Editing a nanobody against the sulfurtransferase subunit TusB

The target is TusB, a sulfurtransferase complex subunit from Rheinheimera, and the sequence used here may cover just one domain. The binder is a 117-residue nanobody whose three variable loops, CDR1 to CDR3, meet a site built mainly from loops and helices. All structures and binding effects described here come from computation rather than measurement.

Target sequence: MQNIHFPLLLVYAGSDELLALPDLSALLQFLAQPQLLVYGADTLIDSAGLQWNLDAEHRLSETGRIWSLHELTLLVQRHFFAQDQCCASKIAAADIPALISLVQQDAEANA

Starting nanobody: QVQLVESGGGLVQSGDSLRLSCTASGRITSFRVVGWYRQAPGKRRELVADIYSNGRTNYADSVKGRFTISRDNTKDTVYLQMNSLKPEDTAVYYCNAYRLHYKKNYWGKGTQVTVSS

Residues are numbered sequentially along each chain, not by an antibody scheme. At the start, all three CDRs touch the target loop running from Tyr12 to Glu17. CDR1 also reaches the target's Ala82, CDR2 lies near its Gln35 and Val38, and CDR3 extends to its Gln83, Asp106 and Asn110. Every edit is to the nanobody, and each variant is compared with the parent, the best design so far.

The first variant combines T29S in CDR1 with H101S in CDR3. Thr29 hydrogen-bonds to the target's Ser15 and Asp16. His101 holds the target's Glu17 through its backbone, bonds to Leu18 and Asp106, and rests against His79, Val103 and Ala107. The pair is predicted to bind about as well as the parent and is not kept. Ser29 preserves the threonine's hydrogen bonds, while Ser101 trades the histidine's wider contacts for a side-chain bond to Glu17. A neutral total could mean two harmless edits or two that cancel.

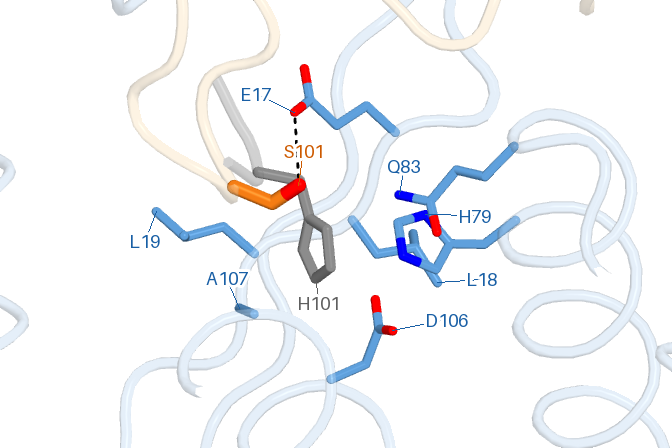
H101S near the target's Glu17, His79 and Asp106, with the old side chain gray, the new one orange and target residues blue. In every panel, a dashed line is a polar contact in that particular model; the discussion ignores those that don't recur across predictions.

Next comes H101S alone, removing the same ring from between the target's Glu17, His79 and Asp106. This variant is predicted to bind better and becomes the parent. Ser101 bonds to Glu17 through both backbone and side chain, and a hydroxyl paired with that carboxylate may be worth more than the contacts given up. In CDR1, Arg27 gains a backbone bond to the target's Ala82, and Thr29 settles against Asp16. By comparison, T29S seems to have cancelled the benefit, perhaps because serine lacks threonine's methyl group.

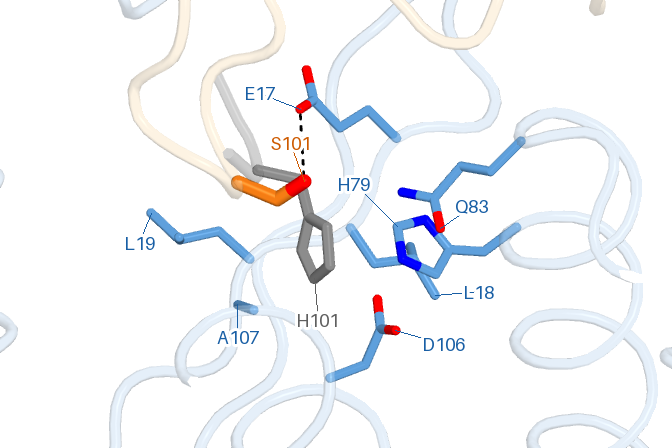
H101S beside the target's Glu17, Leu18, His79 and Asp106.

In CDR2, R56H replaces an arginine that hydrogen-bonds to the backbone of the target's Gln35. Predicted binding is essentially unchanged, so the parent stays. His56 leans on the target's Tyr39, and the nanobody's Asn54 exchanges its contact with Val38 for a bond to the Tyr39 backbone. Gains and losses probably balance.

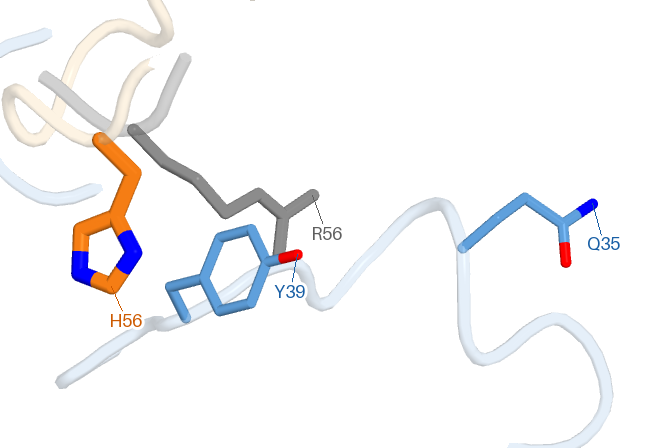
R56H with the target's Gln35 and Tyr39.

Y102R changes a CDR3 tyrosine that hydrogen-bonds to the target's Gln83, Gln85 and Asp106 and lies against Ala107 and Asn110. The edit is expected to hurt badly. Arg102 forms a salt bridge with Asp106 and still touches Asn110, but the glutamine bonds disappear, as do bonds made by the nanobody's Arg27, Arg32 and Arg56. A charge pair apparently cannot replace a ring that offers both a flat surface and a hydroxyl.

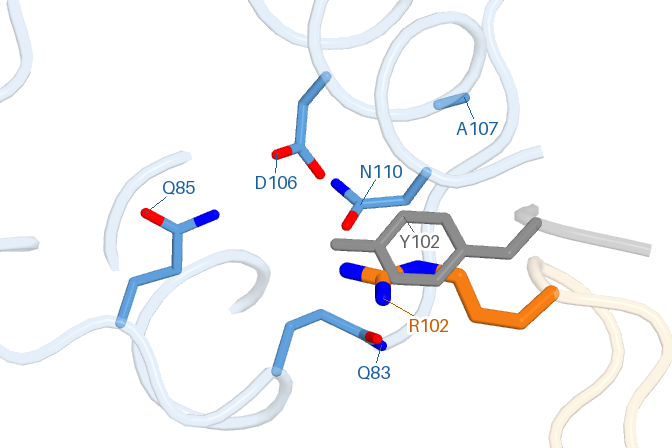
Y102R among the target's Gln83, Gln85, Asp106 and Asn110.

S30T and N54I are tried together. Ser30 in CDR1 touches the target's Ala82, and Asn54 in CDR2 touches its Val38. The variant is predicted to bind worse. Both new side chains add contacts, Thr30 with Gln83 and Ile54 with Ala13, but the nanobody loses the bond from Tyr102 to Gln85, the bond from Arg56 to Gln35, and the snug fit of Thr29 against Asp16. The branched side chains may shift the loops, though neither edit can be blamed individually.

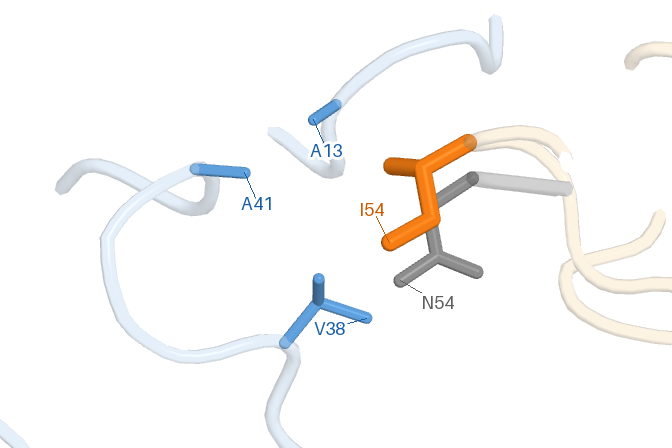
N54I near the target's Ala13, Val38 and Ala41.

N54T puts a compact polar residue in place of the asparagine touching the target's Val38. The prediction is worse binding. Thr54 keeps that contact, but the nanobody's Arg56 again lets go of Gln35, and Thr29 sits less closely against Asp16. The cost may be indirect, since little changes at the edited position.

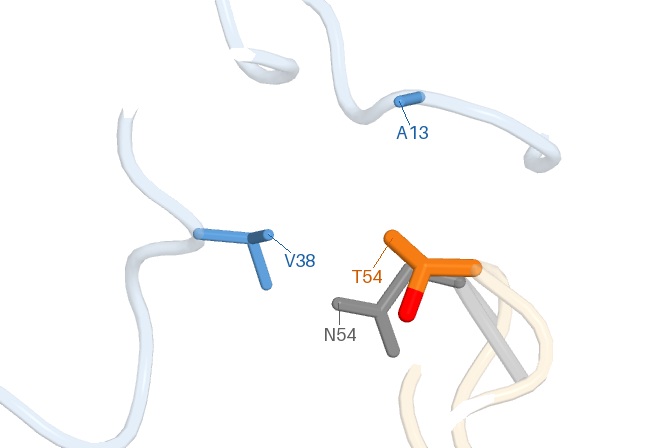
N54T beside the target's Ala13 and Val38.

Back in CDR1, T29Y replaces the threonine that bonds to the target's Ser15 and Asp16. This variant is predicted to bind far worse. Tyr29 only grazes Gly14, Ser15, Asp16 and Ala82, and even its backbone hydrogen bonds are gone. Arg27 and Arg56 also lose bonds to the target. The ring is probably too large to let CDR1 approach closely.

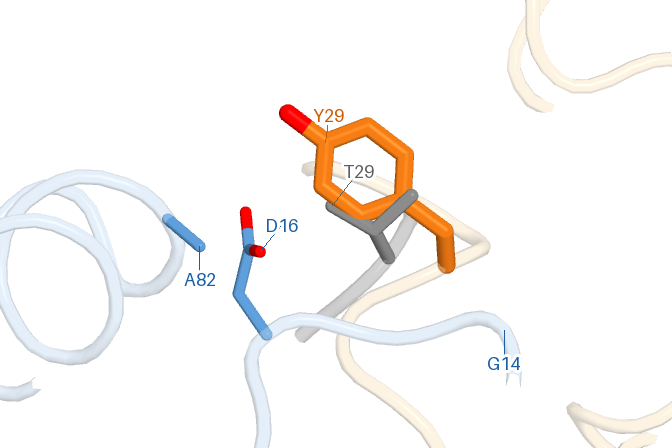
T29Y with the target's Gly14, Asp16 and Ala82.

S101Y exchanges the CDR3 serine bonded to the target's Glu17 for a tyrosine. It is expected to hurt severely. The model finds no reliable arrangement of the complex, so new contacts cannot be read from it. Plausibly, tyrosine is too long to fit here while keeping hold of Glu17.

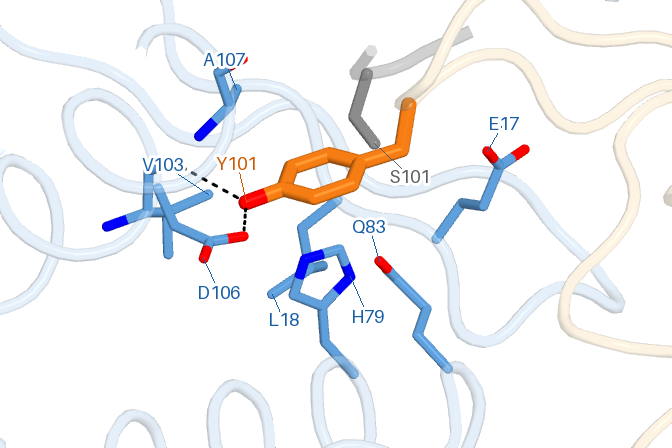
S101Y among the target's Glu17, His79, Gln83 and Asp106.

F31K alters a CDR1 phenylalanine that only brushes the target's Ser15 and Glu17. Much worse binding is predicted, and the nanobody's placement becomes uncertain. Such light contacts do not explain the loss. The ring may support the shape of CDR1, a job that a flexible, charged lysine would do poorly.

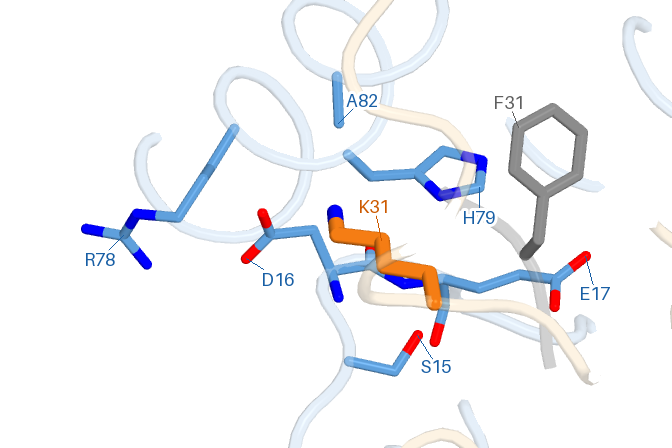
F31K, with the variant laid onto the parent's pose, near the target's Ser15, Asp16 and Glu17.

Y102G removes the side chain that spans the target's Gln83, Gln85, Asp106, Ala107 and Asn110. The variant is predicted to bind far worse, with no trustworthy docking geometry. Glycine offers neither ring nor hydroxyl, and its flexibility may also loosen CDR3.

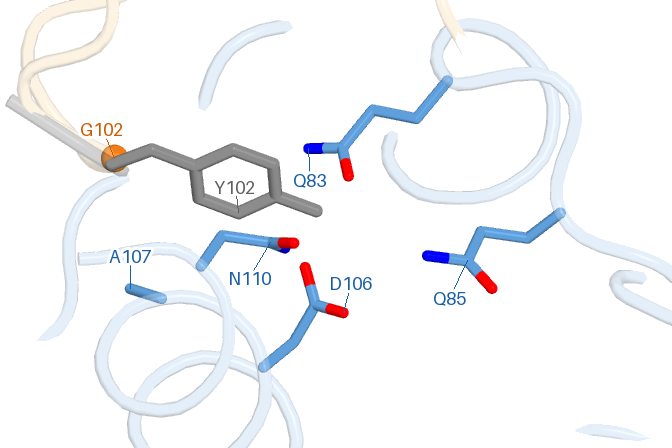
Y102G beside the target's Gln83, Gln85, Asp106 and Asn110.

Y102P swaps the same tyrosine, with its bonds to the target's glutamines and Asp106, for proline. This too is expected to hurt greatly, and the binding mode is again unresolved. Since flexible, rigid and charged replacements all fare poorly, the likeliest common cause is the loss of tyrosine's own interactions.

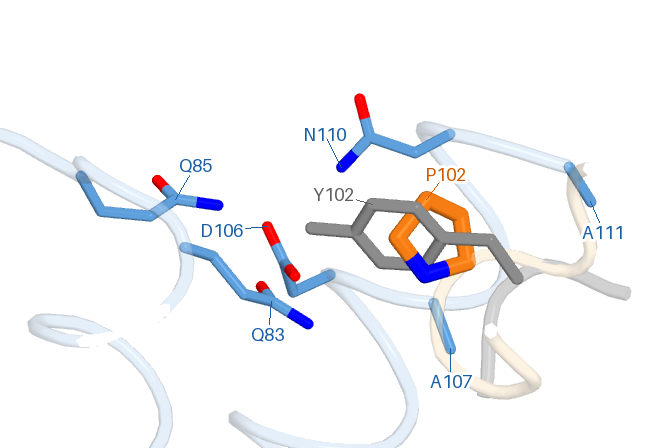
Y102P near the target's Gln83, Asp106, Asn110 and Ala111.

T29I keeps the branched shape of Thr29 but removes the hydroxyl that bonds to the target's Asp16. The result is predicted to bind much worse. Ile29 retains the backbone bonds to Ser15 and Asp16 and still rests against Asp16, but the side-chain bond is lost, along with bonds from the nanobody's Arg27 and Arg56. A greasy group likely suits this carboxylate poorly. Of the residues tried here, only threonine combines small size, a hydroxyl and a methyl.

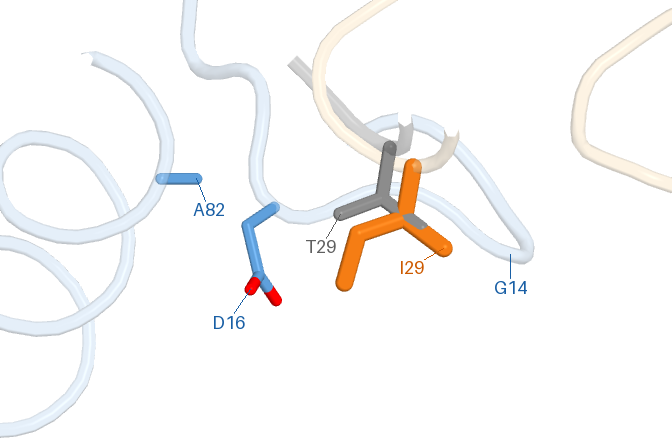
T29I with the target's Gly14, Asp16 and Ala82.

Another variant pairs R32S in CDR1 with R56H. Arg32 touches the target's Tyr12, bonds to the Leu36 backbone and forms a salt bridge with Asp42, while Arg56 bonds to the Gln35 backbone. Together the edits are expected to help, and both pass into the new parent. Ser32 stays against Tyr12 and gains a backbone bond to Glu17. The nanobody's His56 and Tyr52 now rest on Leu36, and its Tyr98 on Leu37. Removing the long arginines may let these rings settle onto the target's leucines, outweighing the lost salt bridge. R56H alone was neutral, which points to R32S or the combination, but R32S is never tried by itself.

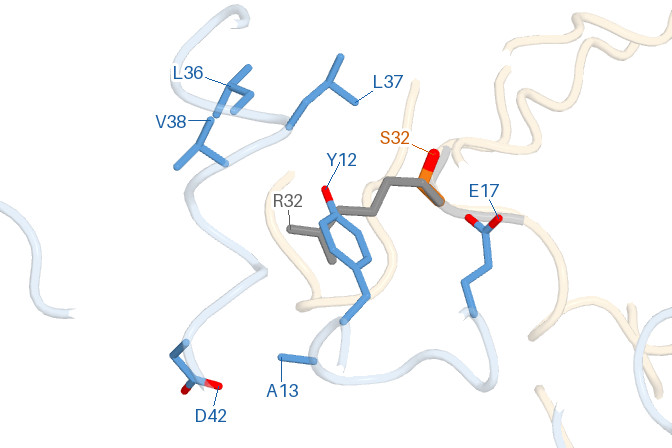
R32S among the target's Tyr12, Glu17, Leu36 and Asp42.

R99T shortens a CDR3 arginine that lies against the target's Gln83. The edit is expected to hurt substantially. Thr99 makes only a glancing contact with Glu17. Although the nanobody gains contacts with the target's Val38 and Tyr39, its Tyr52 and Tyr98 leave the two leucines. Arginine's reach to Gln83 may help hold the whole nanobody in position.

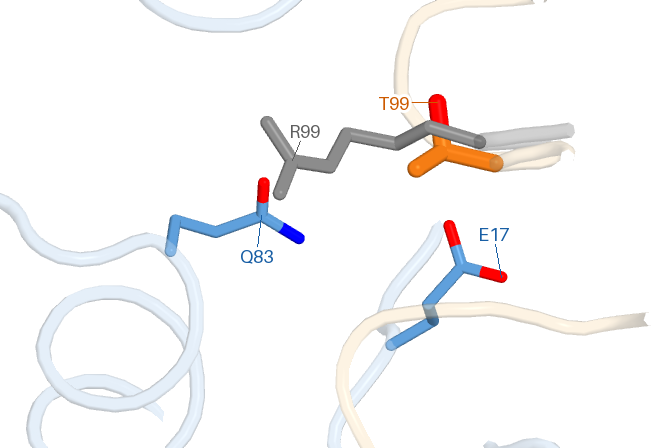
R99T with the target's Glu17 and Gln83.

N54T is now tried in the parent carrying Ser32 and His56, where Asn54 touches the target's Tyr39 and Gly40 instead of Val38. Here it is predicted to bind better, and the variant becomes the parent. Thr54 just skims Ala13 and Gly40, so direct contacts do not explain the gain. One possible reason for the reversal is that the bond from Arg56 to Gln35, which this edit disrupted earlier, is no longer there to lose.

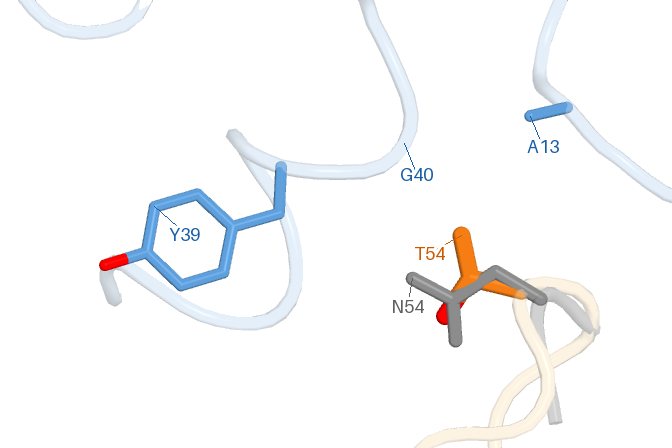
N54T near the target's Ala13, Tyr39 and Gly40.

S101H restores the original histidine in place of the serine bonded to the target's Glu17. It is expected to make little difference and is not kept. His101 now makes a side-chain bond to Glu17, which it lacked in the starting design, while also bonding to Gln83 and touching Leu19 and His79. The nanobody's Thr29 and Ser30 lose some contact in return. Holding Glu17 may matter more than whether serine or histidine does it.

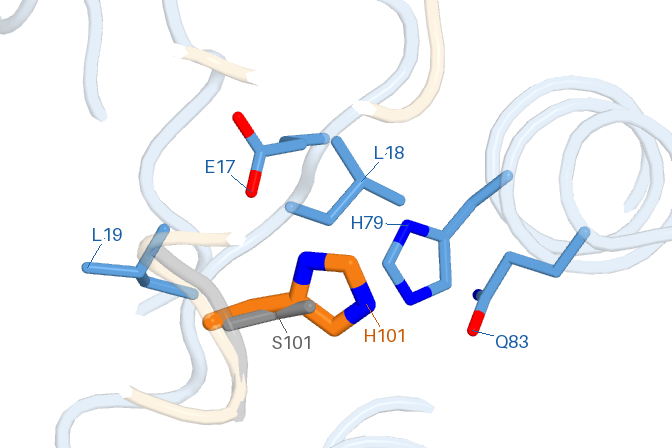
S101H beside the target's Glu17, Leu19, His79 and Gln83.

The best design overall carries R32S, N54T, R56H and H101S. It is predicted to bind far better than the starting nanobody, and its interface is modelled with confidence.

Final nanobody: QVQLVESGGGLVQSGDSLRLSCTASGRITSFSVVGWYRQAPGKRRELVADIYSTGHTNYADSVKGRFTISRDNTKDTVYLQMNSLKPEDTAVYYCNAYRLSYKKNYWGKGTQVTVSS

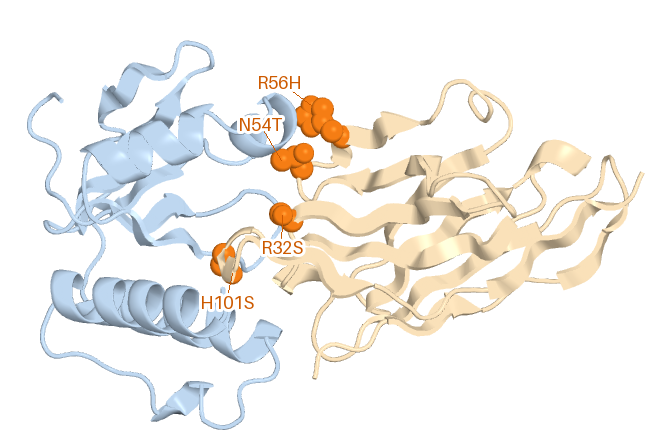
The whole final complex, with the target pale blue, the nanobody pale orange and side chains that differ from the start as orange spheres.

The predictions favor a binder that grips the target's acidic loop with small hydroxyl side chains and backbone hydrogen bonds. Thr29 serves the target's Asp16, while Ser32, Ser101 and the Leu100 backbone converge on Glu17, with histidine an acceptable alternative at 101 in the final setting. On one side, the models favor tyrosine at 102 for the target's Gln83, Gln85 and Asp106, and a long arginine at 99 against Gln83. On the other, the rings of Tyr52, His56 and Tyr98 cover the target's Leu36 and Leu37. Threonine at 54 is favored only in the design that already has Ser32 and His56.

The same predictions argue against tyrosine at 29 or 101, a purely hydrophobic side chain at 29, a short one at 99, and giving up the ring at 31 or 102. They also suggest that a salt bridge or an added contact is worth little here if it disturbs the fit of the neighboring loops.